Minibinder design against Prochlorococcus S-adenosylmethionine decarboxylase proenzyme

Target sequence: MDVPKKNKTFKAFNDEKKLIYKSKHFLLELYRCDYEKLNDESFLRCTLNNAAKLANATILNLISNKFEPQGVTAIALLAESHLSIHTWPEAHYSAVDIFTCGQNMKPDISCQYLIQALMAEEHLLRVINRNPPLEIHNQVRKII

Starting binder sequence: NEEEKEKKKIIFYLFLNEFHTFLKKLEELFDVGDKSEEEQEEYAEKKAKEFIDKYKNKFEGYDIKEIIEEHFDEPKDLFFEVYEFIKEEKEEQ

Modelled complex:
């Protein structure tokens, strides 16, 4: 059974407002990273600070936690959004979130930087548009 | 040219990461604040120059010293920028 085309009203309305709403969520998977860097809270805080500056973002606050026996979570609250990293040093893996709301933010350069800073041999980047709805016709059940 | 500017910025911040690691390994780093202002500046200049020289060949085709000079007037300014970040981290622990 064919799903109806996306609501044309949303598309037409969204075209008029396209330049106003440019929020994107960058989901960056980093594989085969350097164990020592992934387990170094101080290095990761520095790395997030630099990634935010490269994205042309202003950091309002940066917090982090080192887990036992290993692993780090670091989160930067930005003037426009957030940037976070979670590490699993034992799996040589890191998950990065970059949410961008500003028109002047440059998250692509931050992704390139993070890949190199953590010495990731492989990566996967997914970019999802995350914008306020312009009109909602009905309540849609969320599927989890 | 735009792509080249972005690559230089990435290299600059990769350098800052490594300099941060270098400074954190120095035994005497946290004693620097106990020195006179002149001694602090001499130390800062020495350590920054030492690391810039060590790192100069890391990225073929790029002059690391030139890249750093685009952001800092003197090597000691690089040192104090990273040193203050390290100090702020320590205070948060």
């Amino acid at each position: 059974m064919d799903v109806p085309k996306k609501n044309k009203t949303f598309k037409a309305f969204n075209d008029e407002k396209k330049l106003i709403y440019k929020s994107k969520h960058f989901l960056l998977e980093l594989y085969r990273c350097d164990y020592e860097k992934l387990n170094d809270e101080s290095f990761l805080r520095c790395t997030l600070n630099n990634a935010a500056k490269l994205a042309n973002a202003t950091i309002l606050n940066l917090i982090s936690n080192k887990f036992e026996p290993q692993g780090v979570t670091a989160i930067a609250l930005l003037a426009e959004s957030h940037l976070s990293i979670h590490t699993w040093p034992e799996a040589h893996y890191s998950a990065v979130d970059i949410f961008t709301c500003g028109q002047n933010m440059k998250p692509d350069i931050s992704c390139q930087y993070l890949i190199q800073a953590l010495m990731a041999e492989e990566h996967l980047l997914r970019v999802i548009n995350r914008n306020p709805p312009l009109e909602i016709h009905n309540q849609v059940r969320k599927i989890i | 040219n735009e792509e080249e500017k972005e690559k230089k910025k990435i290299i600059f911040y990769l350098f800052l990461n490594e300099f941060h690691t270098f400074l954190k390994k120095l035994e005497e780093l946290f004693d620097v604040g106990d020195k006179s202002e002149e001694e602090q500046e001499e130390y800062a200049e020495k350590k920054a120059k030492e690391f810039i020289d060590k790192y100069k060949n890391k990225f073929e085709g790029y002059d690391i010293k030139e890249i750093i000079e685009e952001h800092f007037d003197e090597p000691k300014d690089l040192f104090f920028e990273v040193y203050e970040f390290i100090k702020e981290e320590k205070e948060e622990q």

All structures and binding effects described here were computed, and none was measured.

Candidate 1. With valine in place of both Ile10 and Leu14, predicted binding dropped sharply from that of the starting design. On the binder's first helix, Ile10 had packed against target Ile109, Gln112 and Tyr113, and Leu14 against target Tyr113, Gln116 and Ala117. The shorter valines no longer reached Gln112, Gln116 or Ala117, suggesting that this patch needs longer nonpolar side chains, though neither mutation was tested alone.

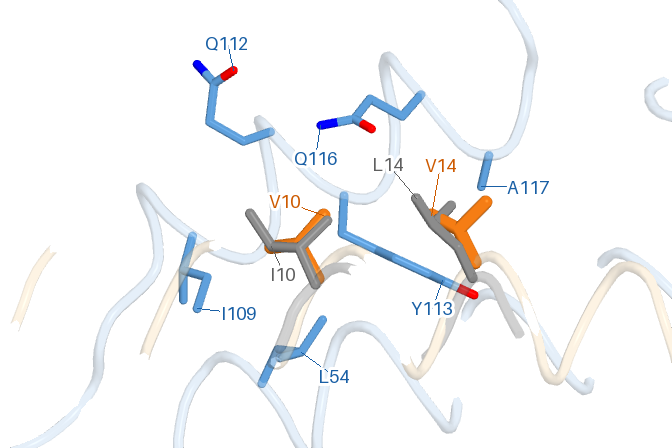
Valine in place of Ile10 and Leu14 near target Ile109, Tyr113 and Gln116, with old side chains gray, new ones orange and target residues blue. Throughout, dashed lines are the polar contacts of just the one model drawn; the discussion ignores those that don't recur across predictions.

Candidate 2. The variant with threonine in place of Asp77 and lysine in place of Glu92 was compared with the best design so far, and its predicted binding was far worse. Both positions lie on the binder's fifth helix, where 77 had no steady target contact before or after. Glu92 had formed a salt bridge with target Arg45, which a positive lysine cannot do. Binder Glu81 also lost its bridge to target Lys53.

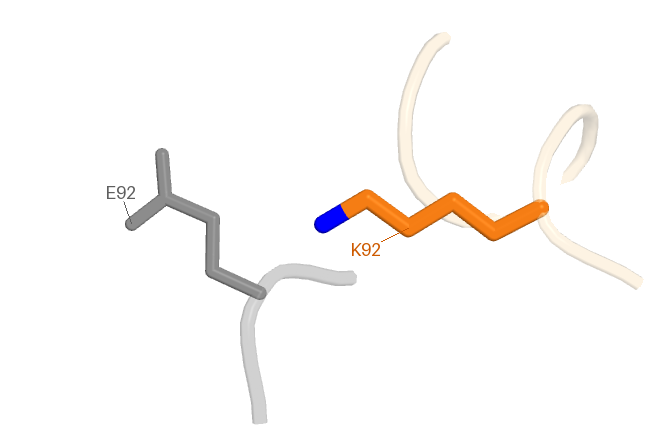
Lysine in place of Glu92, with the old binder laid onto the new pose and no target residue close enough to draw.

Candidate 3. The outcome of aspartate in place of Asn57 was no real change in predicted binding. Neither side chain at this binder loop position made lasting contact with the target, and the mutation was not kept.

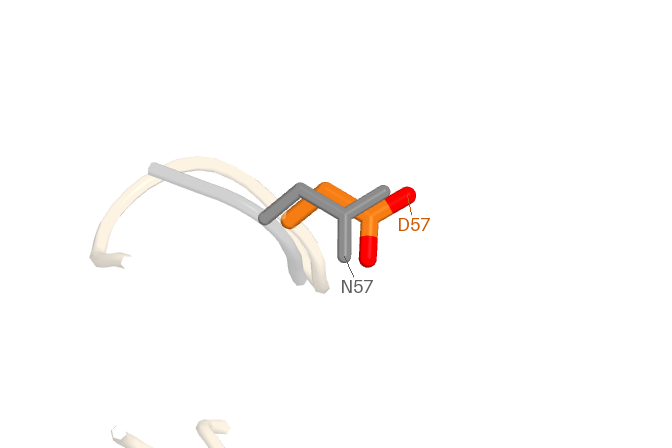
Aspartate in place of Asn57, with no target residue close enough to draw.

Candidate 4. Bottom line on isoleucine in place of Tyr13: much poorer predicted binding. From the first helix, the tyrosine had packed against target Asn50, Lys53, Leu54 and Tyr113. The variant could not be placed on the target with confidence, so its contacts were unknown. A smaller, branched side chain probably could not cover the surface spanned by the aromatic ring.

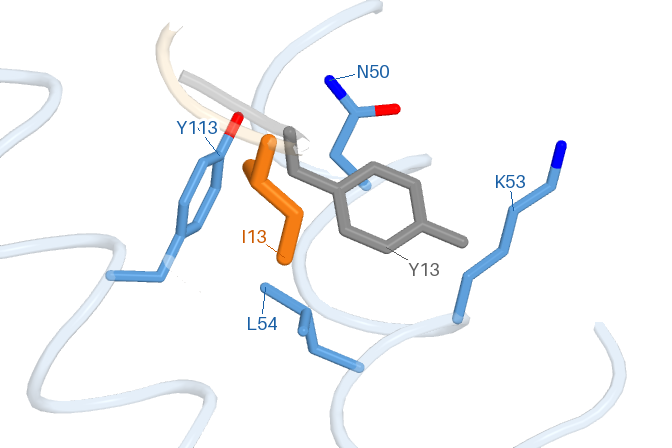
Isoleucine in place of Tyr13, laid onto the earlier design's pose beside target Asn50, Lys53, Leu54 and Tyr113.

Candidate 5. According to the prediction, serine in place of Asn17 made the binder no better or worse at holding the target. This first-helix asparagine had hydrogen-bonded to target Thr47, Asn50 and Tyr113, whereas serine kept only the packing against target Phe43. Those bonds apparently added little, perhaps because they merely replaced bonds to water. Asn17 was retained.

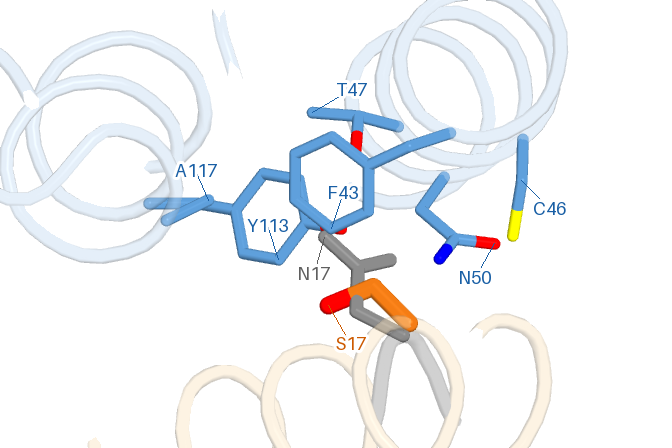
Serine in place of Asn17 near target Phe43, Thr47, Asn50 and Tyr113.

Candidate 6. Proline in place of Asn17 was evaluated, and this binder was predicted to bind more weakly than the best design so far. Like serine, proline touched target Phe43 and gave up the hydrogen bonds, so their loss was an unlikely explanation. More plausibly, proline strained the helix, since it has no backbone amide hydrogen to donate.

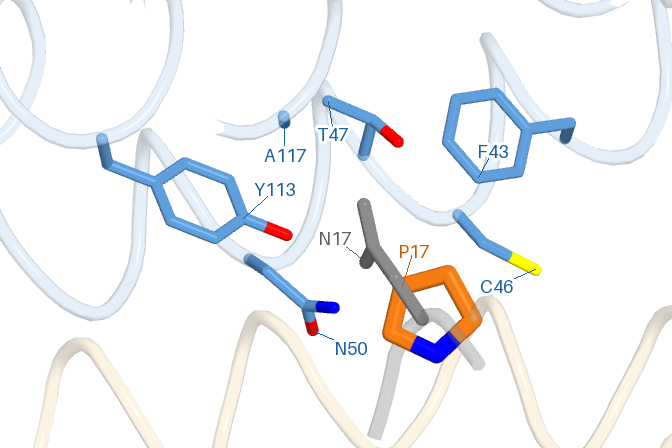
Proline in place of Asn17 near target Phe43, Thr47, Asn50 and Tyr113.

Candidate 7. With arginine in place of Glu6 and aspartate in place of Glu81, predicted binding fell steeply. Arg6, on the first helix, still packed against target Ile109 and added a salt bridge to target Asp108 and a hydrogen bond to Gln112. On the fifth helix, the shorter Asp81 lost the bridge to target Lys53, while binder Ile10 slipped off target Tyr113. The new contacts evidently did not compensate, but the blame could not be divided between the mutations.

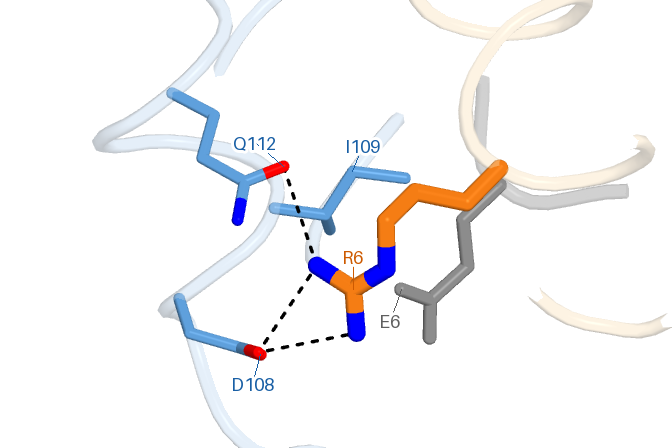
Arginine in place of Glu6 near target Asp108, Ile109 and Gln112.

Candidate 8. Set against the best design so far, the variant with lysine in place of His20 was predicted to bind less well. Lysine kept this first-helix position's hydrogen bond to target Ser42 and its contact with Cys46, but no longer packed against Ser42. Binder Asn17 changed its hydrogen bonding, and Glu81 lost target Lys53. A compact ring may fit here better than a flexible, charged chain.

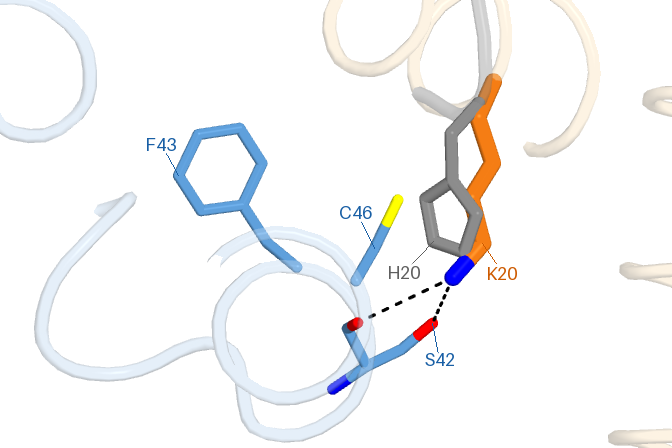
Lysine in place of His20 near target Ser42, Phe43 and Cys46.

Candidate 9. Lysine in place of Glu60 resulted in a predicted gain in binding, and this became the best design so far. The contacts did not explain it. This loop position had no steady target partner with either side chain, and hydrogen bonds were lost from binder Asn17 to target Asn50 and from binder Lys24 to target Ser42.

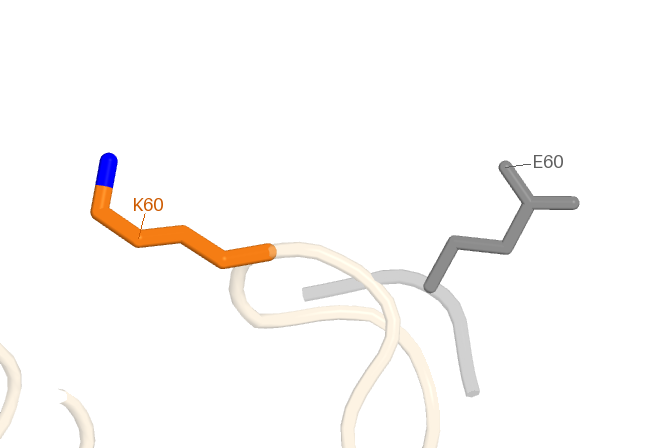
Lysine in place of Glu60, with the old binder laid onto the new pose and no target residue close enough to draw.

Candidate 10. The verdict on valine in place of Ile10 together with aspartate in place of Glu81: poorer predicted binding. Val10 again fell short of target Gln112, and Asp81 only grazed target Lys53, where glutamate had made a salt bridge. Each mutation preserved the chemistry but shortened the side chain, which suggested that reach mattered at one or both positions.

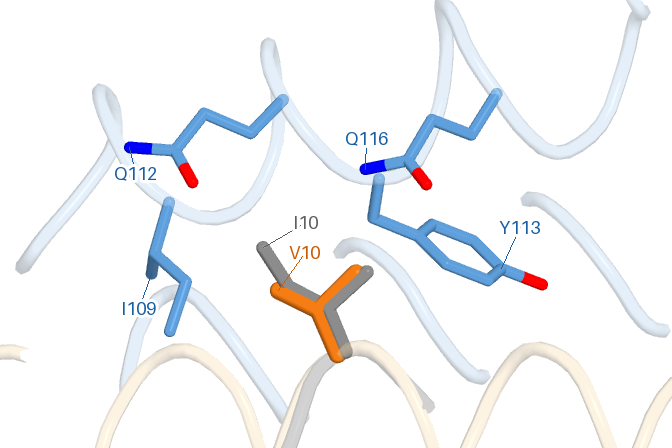
Valine in place of Ile10 near target Ile109, Gln112 and Tyr113.

Candidate 11. According to the prediction, lysine in place of Glu39 plus asparagine in place of Asp63 made the binder better at holding the target. Both joined Lys60 in the best design so far. Neither position, on the third helix and in a loop respectively, contacted the target steadily, so the effect was presumably indirect. Binder His20 traded target Cys46 for packing and a backbone hydrogen bond with target Phe43. Binder Lys24 settled against target Asp40, and binder Lys9 moved away from the like charge of target Lys106.

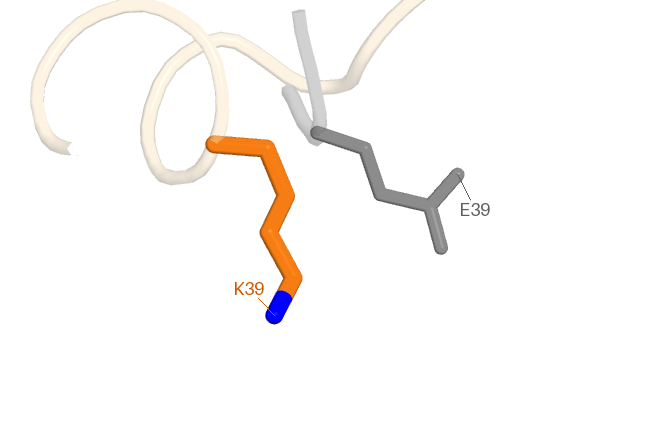
Lysine in place of Glu39, with no target residue close enough to draw.

Candidate 12. Glutamine in place of His71 and glutamate in place of Asp77 were evaluated together, and the expected binding was weaker. These fourth- and fifth-helix positions stayed clear of the target. Binder His20 returned from target Phe43 to Cys46, and binder Lys24 left target Asp40. Those shifts may have outweighed a new salt bridge from binder Glu89 to target Arg45.

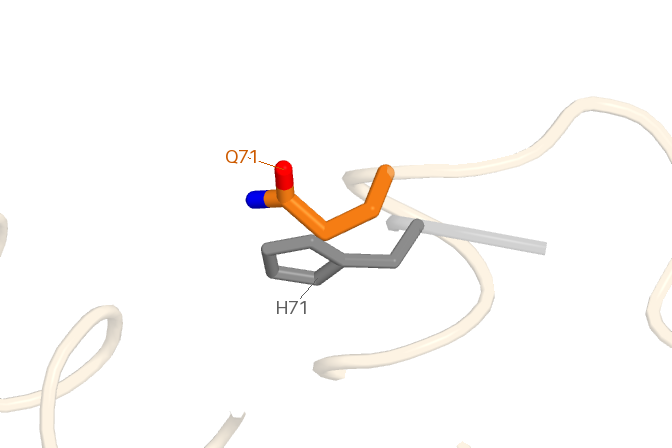
Glutamine in place of His71, with no target residue close enough to draw.

Candidate 13. When glutamate was put in place of Lys49, predicted binding went down. This third-helix position had no steady target contact either way, yet binder His20 again lost target Phe43 as binder Glu89 gained target Arg45. The charge reversal may have acted through the binder's own fold or through longer-range electrostatics.

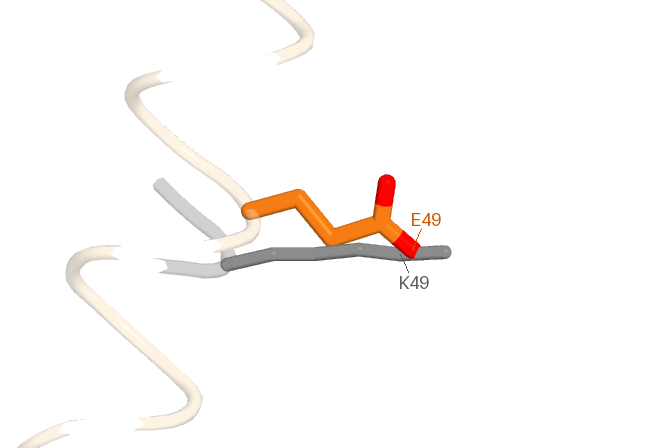
Glutamate in place of Lys49, with no target residue close enough to draw.

Candidate 14. The variant with phenylalanine in place of Leu14 was compared with the best design so far, and its computed binding was far worse. The ring reached target Gln116 and Ala117 but lost Tyr113, and binder His20 lost its hydrogen bonds to target Ser42 and Phe43. Along with the earlier valine result, this suggested a site that needs leucine's shape and not just a nonpolar group.

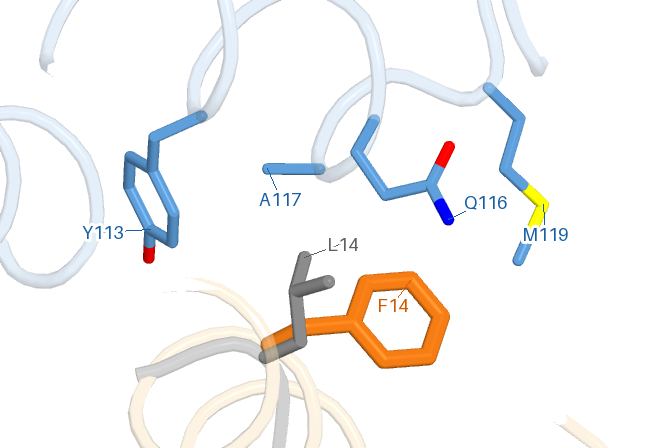
Phenylalanine in place of Leu14 near target Tyr113, Gln116 and Ala117.

Candidate 15. The outcome of alanine in place of Gly33 was essentially unchanged predicted binding. Alanine generally stabilizes helices better than glycine, but this second-helix position stayed out of contact with the target, and the mutation was not adopted.

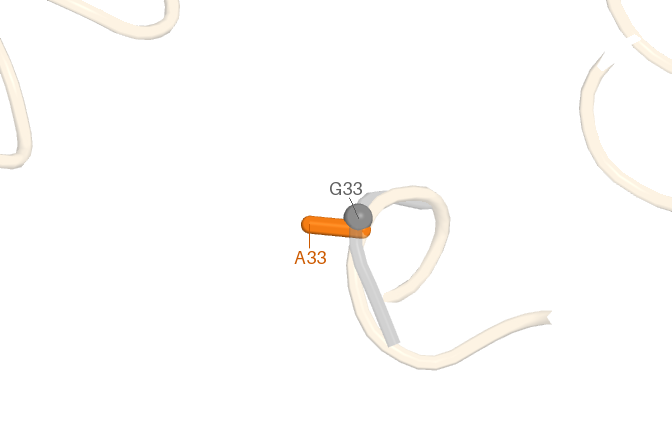
Alanine in place of Gly33, with no target residue close enough to draw.

Candidate 16. Bottom line on tyrosine in place of Phe85: poorer predicted binding. From the fifth helix, phenylalanine had packed against target Arg45, Cys46 and Asn49. Tyrosine kept Arg45 and Cys46 but replaced the packing on Asn49 with a hydrogen bond, which may not have repaid the cost of taking its hydroxyl out of water.

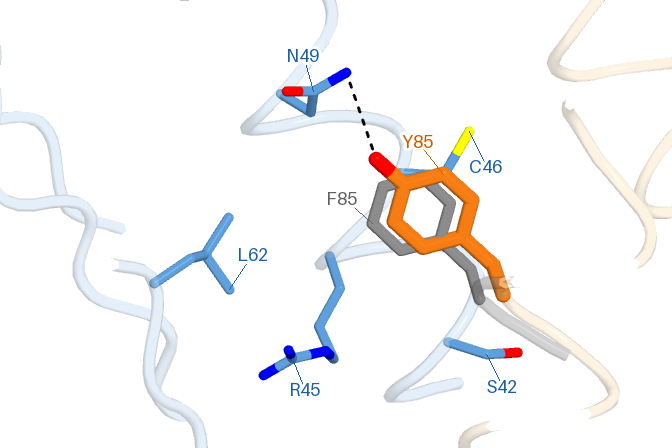
Tyrosine in place of Phe85 near target Arg45, Cys46 and Asn49.

Candidate 17. In the prediction, leucine in place of Phe51 plus aspartate in place of Glu74 made the binder much worse at holding the target. Neither the third-helix position 51 nor the loop position 74 had a steady target partner. However, binder Asn17 lost target Tyr113, binder His20 lost its hydrogen bond to target Ser42, and binder Phe59 came to rest on target Gln116. Altered packing within the binder may have shifted its binding face.

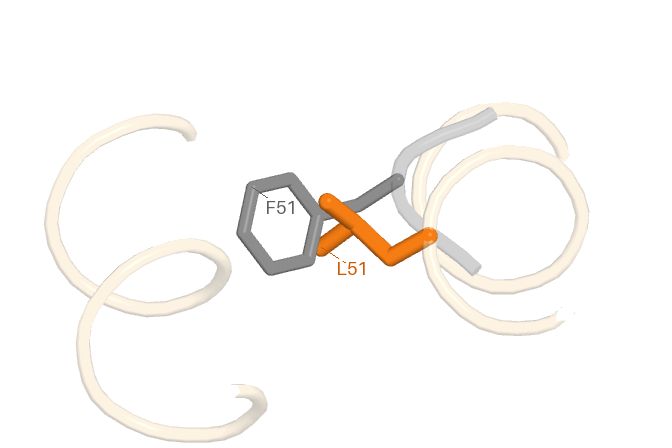
Leucine in place of Phe51, with the old binder laid onto the new pose and no target residue close enough to draw.

Candidate 18. Isoleucine in place of Val82 and glutamate in place of Phe85 were evaluated together, and this binder was predicted to bind far more weakly than the best design so far. Position 82, on the fifth helix, stayed off the target. Glu85 lost all of the ring's packing on target Arg45, Cys46 and Asn49, and binder His20 lost its hydrogen bonds. Replacing a nonpolar ring with a charge was the likelier cause, though it was not tested alone.

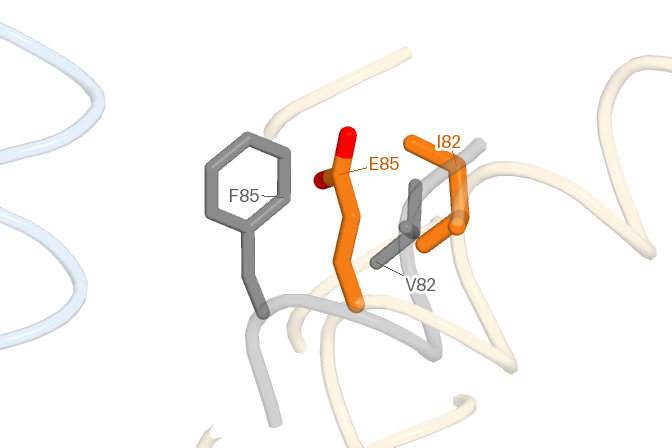
Glutamate in place of Phe85 and isoleucine in place of Val82, with the old binder laid onto the new pose and no target residue close enough to draw.

The best design overall was candidate 11, with lysine in place of Glu39 and Glu60 and asparagine in place of Asp63. It was predicted to bind better than the starting design, and its interface was modelled with confidence.

Final binder sequence: NEEEKEKKKIIFYLFLNEFHTFLKKLEELFDVGDKSEEKQEEYAEKKAKEFIDKYKNKFKGYNIKEIIEEHFDEPKDLFFEVYEFIKEEKEEQ

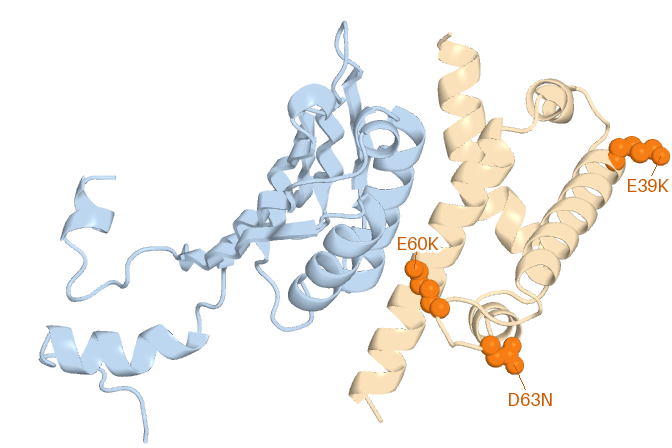
The whole final complex, with the target pale blue, the binder pale orange and side chains that differ from the start as orange spheres.

The predictions favored a binder whose first and fifth helices carried the interface. On the first, they favored aromatic Tyr13 against target Asn50, Lys53, Leu54 and Tyr113, with aliphatic Ile10 and Leu14 covering the target helix from Ile109 to Ala117. His20 suited target Ser42 and Phe43, and Lys24 paired with target Asp40. Position 17 accepted either asparagine or serine. On the fifth helix, the predictions favored a nonpolar ring at 85 against target Arg45, Cys46 and Asn49, with glutamates long enough to reach the target's positive residues: Glu81 for Lys53 and, in the final model, Glu88 for Arg45.

The changes to avoid were isoleucine at 13, phenylalanine at 14, proline at 17, lysine at 20 and tyrosine at 85. On the less certain evidence of paired mutations, so were shorter side chains at 10, 14 and 81, glutamate at 85 and lysine at 92. Both predicted gains came from removing negative charge away from the interface, although the contacts did not establish that charge was the cause.